# A helical minibinder against a putative nickel-responsive regulator

A leucine followed by two prolines marks the tail of the target, a putative nickel-responsive regulator from Verrucomicrobiae. The site comprised this loop and a neighboring face of strands, where hydrophobic and polar side chains mingle.

The target, possibly one domain of the full protein: MTKISKELVRFSVSMPGDVAAELDCMAAERGFSNRSQCLTSLVRDHLVTHACQQDDTVMMGLITLIYDHQKRDLHNRLTDLQHRHLKEIITIQLVHLEHHQSLQVMLVQGPARTLRSMANEMISVKGVRHGQLQLNTEILPPLHES

The starting binder, 77 residues long: DEDEYIRKAIKLANEYAKFQMILFSEFRKAFKEAAKKSGGGGDEDARKELLEALALFKIATQLFIQKFLKKFFKENQ

Here is the predicted structure of the unmutated complex.
């Protein structure tokens, strides 16, 4: 006899009021009955992503970097990292922004663990002001499956 | 002002990244479907056409992101 609902764990959570308000808005928009149901859904989604950190599954992703392009050492280090990952990088888009900033958007594909590792290396370069990896686990077939 | 500019740029870049992932996925699905209809003949020809289409995709998305970002930042003036 499975008693999954009888293994419910209760605990208290504190969070800033603006975050709680946004959570309640999201719950209403998505049709959840209450905050707990919404939180459970969000946690389940993130647990799937977390399990994929050591995953060999080929995924697509986008690495977004914003950095100060006047820093010569930063450019060289980013270029070296990109050359080491030629197999994973499909495109590099560069946009020059105001205030000496540059935006790079890199379309990448490869095993999830490789994409996370290369993104973390790039984000960790001194002078990178913002960096993010977005993975999509639901949309893309592998390029070489056929 | 500078900090606000950068925050807007980050937000817009993240939205563009989501959009580009969807576009590339749909592009790849459409090309794979077209290659299947042709009977899969000439694997080298299909690969060459994919590489050419990807090159065009790269050019188009570079032009799009340039115009996309300029349009959104200009609306605050």
């Amino acid at each position: 006899m499975t008693k999954i609902s009888k293994e419910l764990v209760r605990f208290s959570v504190s969070m800033p009021g603006d975050v709680a308000a946004e959570l309640d808005c999201m719950a209403a928009e998505r049709g959840f009955s209450n905050r707990s149901q919404c939180l459970t859904s969000l946690v389940r989604d993130h647990l799937v992503t977390h399990a994929c950190q050591q995953d060999d599954t080929v995924m697509m992703g986008l690495i977004t970097l914003i950095y100060d392009h006047q820093k010569r050492d930063l450019h060289n280090r980013l270029t070296d990292l990109q050359h080491r990952h030629l197999k994973e990088i499909i495109t590099i888009q560069l946009v020059h922004l105001e205030h000496h900033q540059s935006l790079q958007v890199m379309l990448v594909q490869g095993p999830a663990r490789t994409l996370r590792s290369m993104a973390n290396e790039m984000i960790s370069v001194k002078g990178v002001r913002h960096g993010q990896l977005q993975l999509n686990t639901e949309i893309l077939p592998p390029l070489h499956e056929s | 002002d500078e900090d606000e500019y950068i925050r807007k740029a980050i937000k817009l870049a993240n939205e563009y990244a989501k959009f580009q992932m969807i576009l590339f996925s749909e592009f790849r699905k459409a090309f794979k479907e077209a290659a299947k209809k042709s009977g899969g003949g000439g694997d080298e020809d299909a690969r060459k056409e994919l590489l050419e289409a990807l090159a065009l995709f790269k050019i188009a998305t570079q032009l799009f992101i340039q115009k996309f970002l300029k349009k959104f930042f200009k609306e605050n003036q």

All structures and outcomes here were computed, and none was tested experimentally. Each step altered the working design, meaning the best one so far. The starting binder could not be placed reliably on the target.

## 1. F68->M

F68->M yielded a binder predicted to grip the target more firmly than the start, and it became the working design. M68, in helix 2, made no lasting contact with the target. The benefit may have been indirect, perhaps through how the binder's helices fitted together.

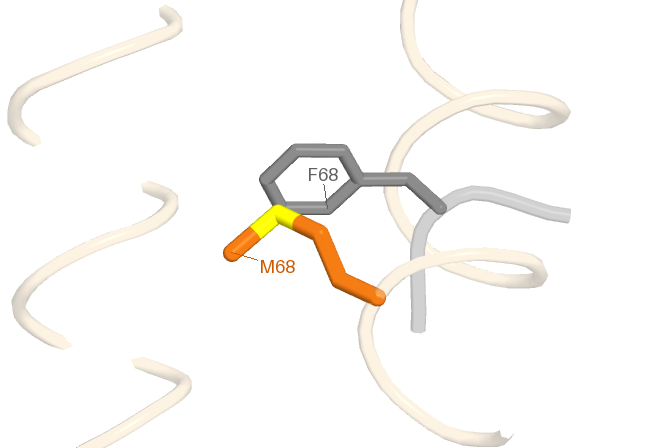
F68->M, with the old side chain gray and the new one orange; target residues, blue in these close-ups, are too distant to appear here. The close-ups each come from a single predicted structure, whose polar contacts are dashed; the text goes by what most predictions agree on, which may be fewer bonds.

## 2. R28->M

The predicted binding outcome for R28->M was a wash, so arginine stayed. In helix 1, R28 had leaned against the target's I139 and hydrogen-bonded to its backbone, whereas methionine lay against target L140. Binder K32 gained a salt bridge to target E138 while binder S25 lost its hydrogen bond there, so the changes may have offset one another.

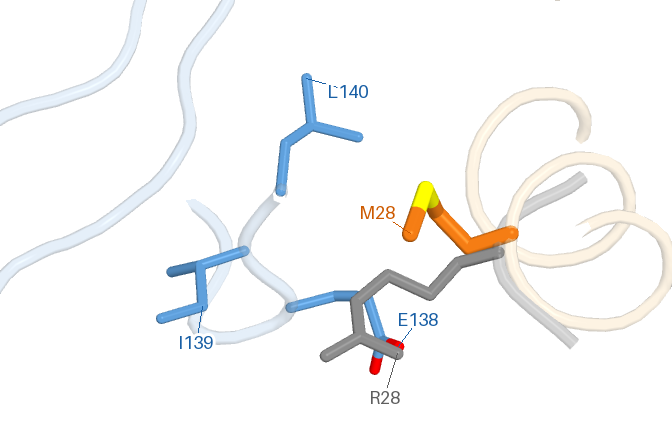
R28->M beside target E138, I139 and L140.

## 3. Y5->I

Y5->I against the working design gave the predicted advantage to the working design. Near the start of helix 1, Y5 had rested on target L97, E98 and H99 and hydrogen-bonded to the E98 backbone. With isoleucine, which has neither ring nor hydroxyl, the binder had no reliable placement, suggesting that tyrosine anchored this end.

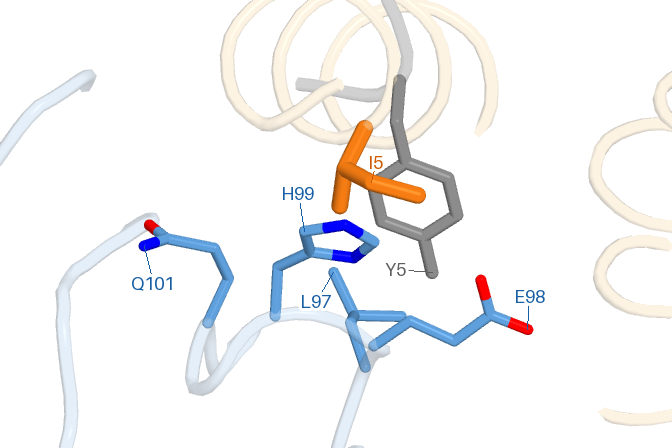
Y5->I beside target L97, E98, H99 and Q101.

## 4. Y16->F + Q20->A

Y16->F + Q20->A produced a binder expected to hold about as firmly as the working design, and was not kept. Both helix 1 residues lost hydrogen bonds to target Q93, and their replacements only grazed the strands. In helix 2, F57 newly met target L62, and T61 traded its hydrogen bond to Q93 for simple contact. That polar network appeared dispensable, at least in this combination.

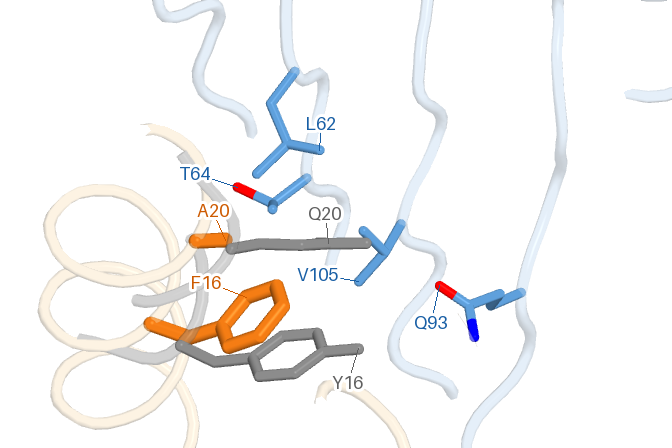
Y16->F + Q20->A with target L62, T64, Q93 and V105.

## 5. K32->L

For K32->L, the computed binding outcome was a large gain, and the substitution was carried forward. Neither residue at this helix 1 position touched the target consistently, and binder R28 lost its side-on contact with target I139. The contacts did not explain the gain, though leucine may have stabilized the binder itself.

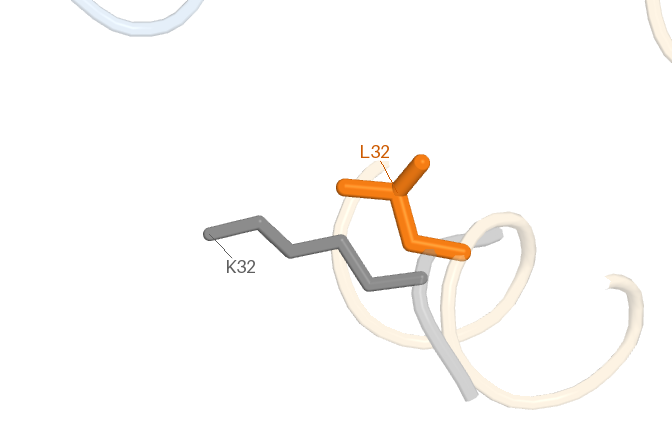
K32->L, with no target residue near enough to draw.

## 6. K18->I

Between K18->I and the working design, predicted binding favored the working design by a wide margin. K18, in helix 1, had only brushed target Q134, yet the variant could not be positioned with confidence. So faint a contact hardly explained this; a β-branched hydrophobic residue may have suited the helix poorly.

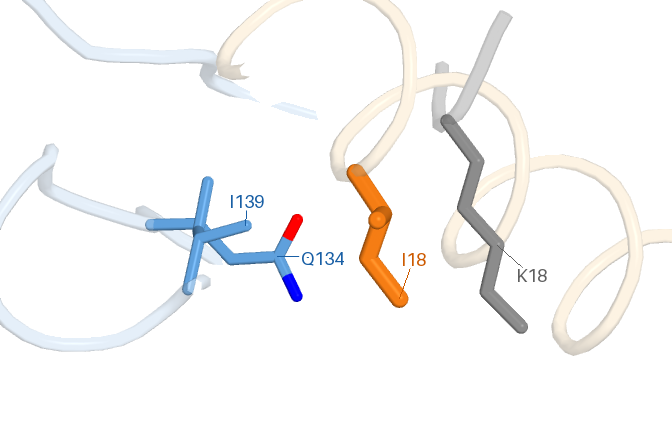
K18->I near target Q134 and I139.

## 7. A13->V

A13->V gave a binder predicted to grip less firmly, and alanine was retained. From helix 1, A13 had sat against target I66, and valine reached T64 and L103 as well. New contacts also appeared elsewhere, so the extra bulk perhaps shifted the helix off its preferred seat.

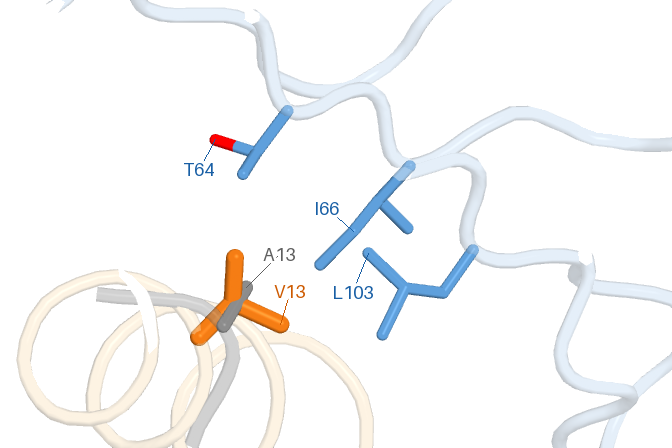
A13->V against target T64, I66 and L103.

## 8. A9->T

The modelled binding outcome for A9->T was a loss, leaving the working design unchanged. A turn earlier in helix 1, alanine had skimmed target I66 and L97. Threonine pressed on both, while binder E2 lost its salt bridge to target R129. A branched, polar side chain probably fitted this hydrophobic spot badly.

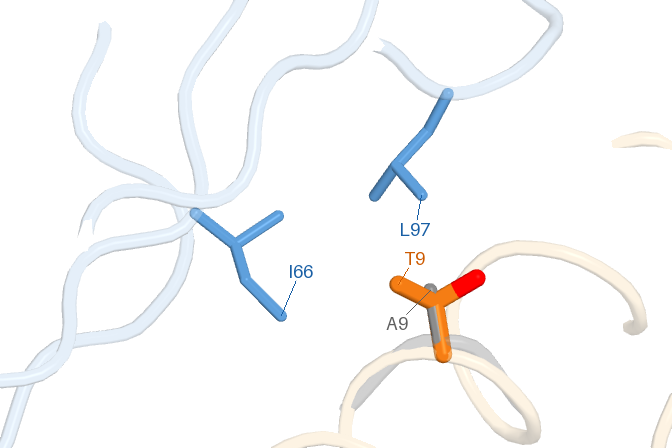
A9->T against target I66 and L97.

## 9. A17->Y

Set against A17->Y, the working design kept a large predicted advantage. A17 had lain lightly over target L62, T64 and Q134. Tyrosine engaged L62 and Q134, but its helix 1 neighbors suffered: A13 left target I66, M21 left Q134, and Q20 lost its hydrogen bond to Q93. The ring likely wedged the helix away from the strands.

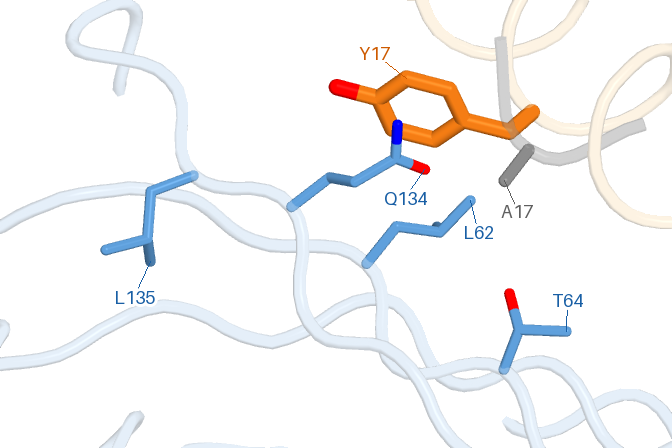
A17->Y with target L62, T64, Q134 and L135.

## 10. F24->Y

F24->Y yielded a binder expected to grip about as firmly as the working design, and was not adopted. Both rings nestled from helix 1 among target M60, L107, E138 and L140. Tyrosine added a hydrogen bond to the E138 backbone, but binder Q20, K58 and T61 lost theirs to target Q93, while Q62 gained one. The hydroxyl seemed tolerated without net benefit.

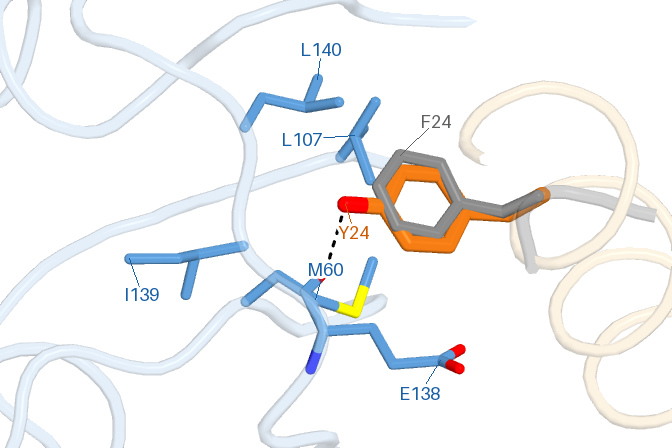
F24->Y among target M60, L107, E138, I139 and L140.

## 11. N14->E

In predicted binding, N14->E came out even, so asparagine remained. N14, in helix 1, had hydrogen-bonded to target H130, and glutamate simply lay against that histidine. The bond itself apparently mattered little.

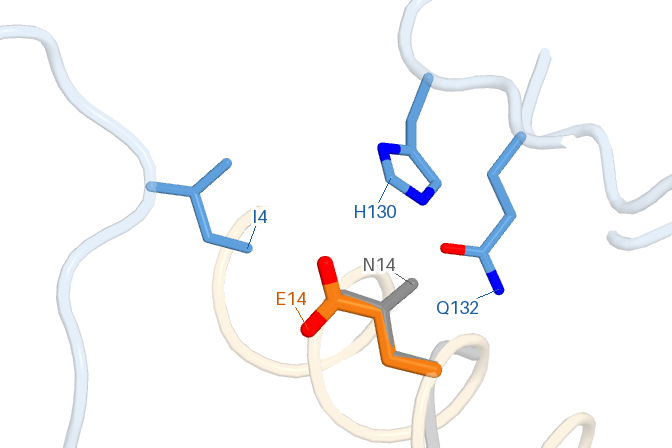
N14->E near target I4, H130 and Q132.

## 12. K58->Q + L69->V

K58->Q + L69->V against the working design gave the predicted advantage to the variant, and both helix 2 substitutions were kept. K58 had bonded to target Q93 through its backbone. Glutamine lay on target T91 and hydrogen-bonded to it and to the I92 backbone, as befits an amide beside a strand. L69 had hardly reached target V95 and L97, whereas valine settled on L97. Binder F27 also met target L140, and binder R47 and L51 met L143. Neither substitution was tried alone, so the credit could not be divided.

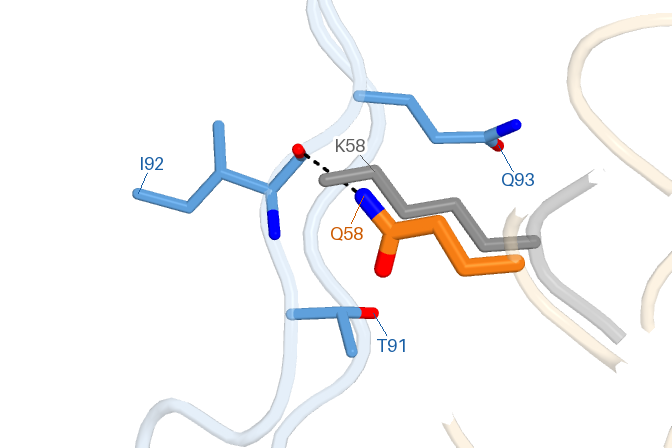
K58->Q beside target T91, I92 and Q93.

## 13. D3->E + M21->F

D3->E + M21->F made a binder predicted to hold less firmly, and both were dropped. In helix 1, E3 formed a salt bridge to target R129 that D3 had lacked, and F21 kept methionine's partners, target M60, L62, Q134 and N136. However, binder A13 lost target I66, and Q58 lost its hydrogen bond to target T91. The rigid ring may have displaced the binder, but the pair left the cause uncertain.

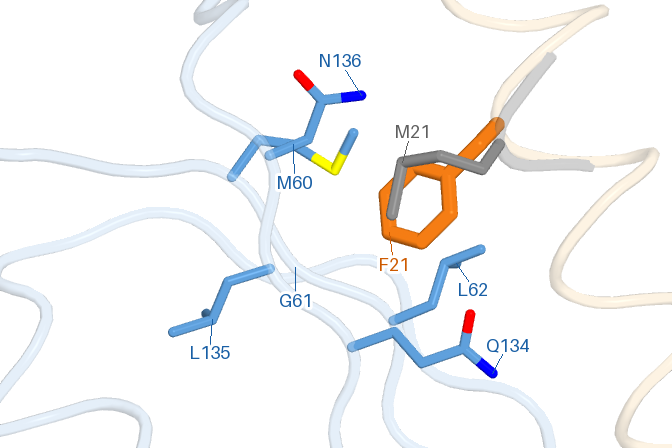
M21->F with target M60, G61, L62, Q134, L135 and N136.

## 14. F57->H

The computed binding outcome for F57->H was a large loss, so phenylalanine stayed. Neither residue at this helix 2 position made persistent target contact, although binder F27 came away from target L140. The interface offered little explanation; a polar ring may have disturbed the binder's core.

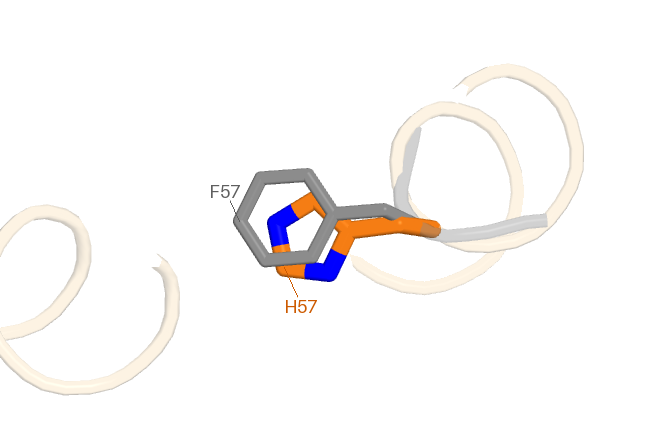
F57->H, with no target residue close enough to show.

## 15. I65->L

I65->L and the working design roughly tied in predicted binding, and isoleucine was retained. From helix 2, I65 had spanned target V95 and L103. Leucine kept only V95, and binder Q58 lost its hydrogen bond to target T91. Either aliphatic shape seemed adequate here.

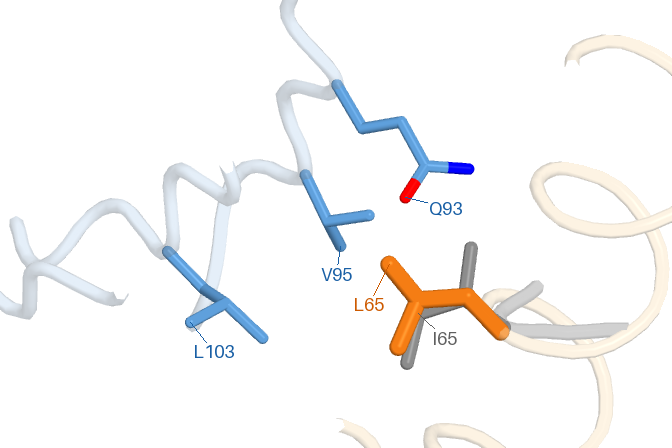
I65->L beside target Q93, V95 and L103.

## 16. R28->I

R28->I gave a binder modelled as gripping less firmly, and was set aside. Arginine now lay along target E138 and L140 while bonding to the I139 backbone; isoleucine kept only L140. Binder M21, F27 and L54 also lost target M60, L140 and I90, respectively. Methionine had given up the same bond without penalty in an earlier working design, so isoleucine's short, branched shape was the likelier problem.

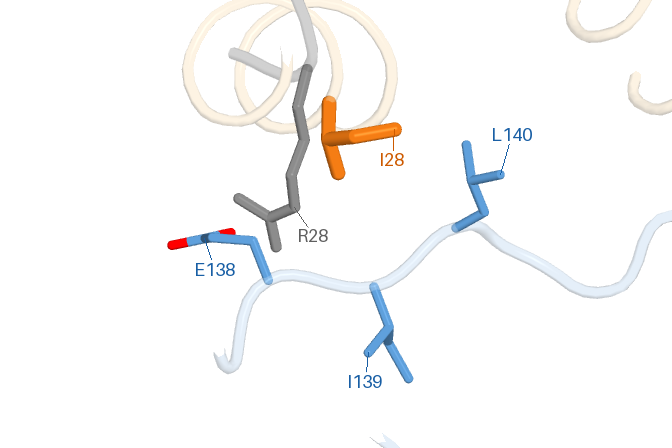
R28->I beside target E138, I139 and L140.

## 17. F24->D

For F24->D, the predicted binding outcome was a heavy loss, and phenylalanine remained. F24 had covered target M60, L107 and L140, and with aspartate no dependable binding arrangement emerged. Since tyrosine had been tolerated, this hydrophobic patch probably needed a large ring and could not accept a small, charged group.

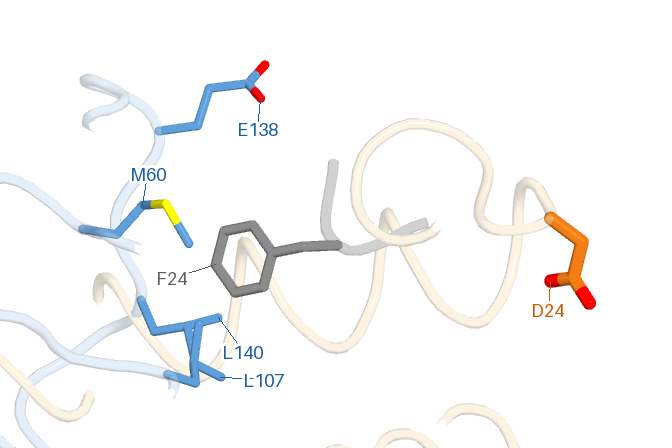
F24->D laid onto the earlier design's pose, with target M60, L107, E138 and L140.

## 18. A46->I

A46->I against the working design was a predicted tie, and alanine stayed. Neither side chain, in helix 2, engaged the target steadily. Binder F27 lost target L140 here too, which suggested that this loss alone did not account for the F57->H result.

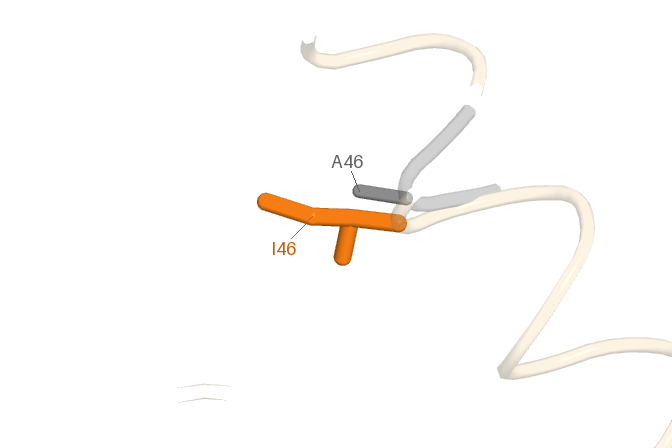
A46->I, with no target residue within drawing range.

## 19. E2->H

E2->H yielded a binder expected to grip about as firmly, and was not carried forward. At the tip of helix 1, histidine kept glutamate's contact with target H99 but lost the salt bridge to R129, while binder R47 gained contact with target E145. The bridge, probably solvent-exposed, seemed to contribute little.

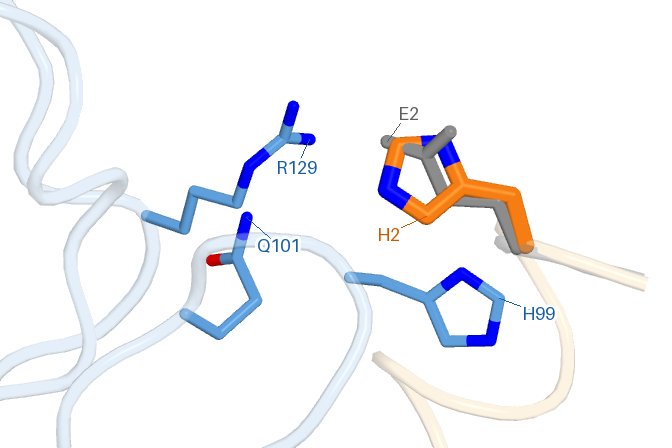
E2->H near target H99, Q101 and R129.

## The resulting design

The best design came from step 12 and carried K32->L + K58->Q + F68->M + L69->V. It was predicted to bind far better than the start, with a confidently modelled interface in which binder L32 now touched target P141.

Its sequence: DEDEYIRKAIKLANEYAKFQMILFSEFRKAFLEAAKKSGGGGDEDARKELLEALALFQIATQLFIQKMVKKFFKENQ

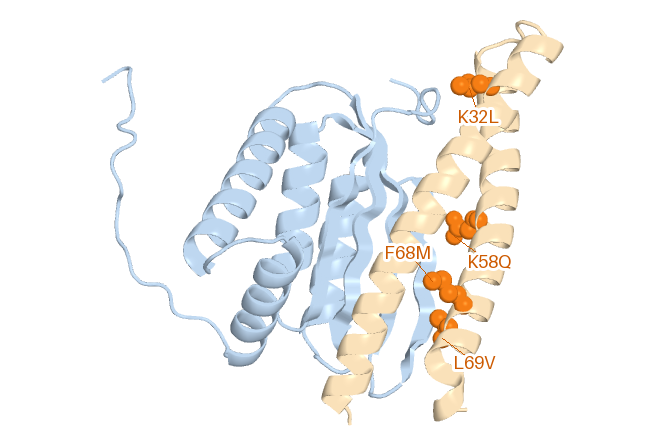
The whole final complex, with the target pale blue, the binder pale orange and the side chains that differ from the start as orange spheres.

## What this target wants

The predictions favored aromatic anchors on binder helix 1: tyrosine at 5 against target L97 to H99, and phenylalanine or tyrosine at 24 over target M60, L107 and L140. Between them, they preferred alanine at 9, 13 and 17, where larger residues fared worse despite touching more. Methionine at 21 lay across the strands, and a long, flexible residue at 28 suited the target's loop.

On helix 2, the favored design paired glutamine at 58, bonding to target T91 and I92, with valine at 69 on target L97. Isoleucine or leucine served at 65, while binder L50, L51 and L54 met the target's tail around L143. Outside direct contact, the predictions favored F57 and M68, and they strongly preferred leucine to lysine at 32.

They argued against charge at 24, a polar ring at 57, isoleucine at 5, 18 or 28, and crowding beneath helix 1. Individual hydrogen bonds and salt bridges were often expendable, and adding contacts was no guarantee of better predicted binding.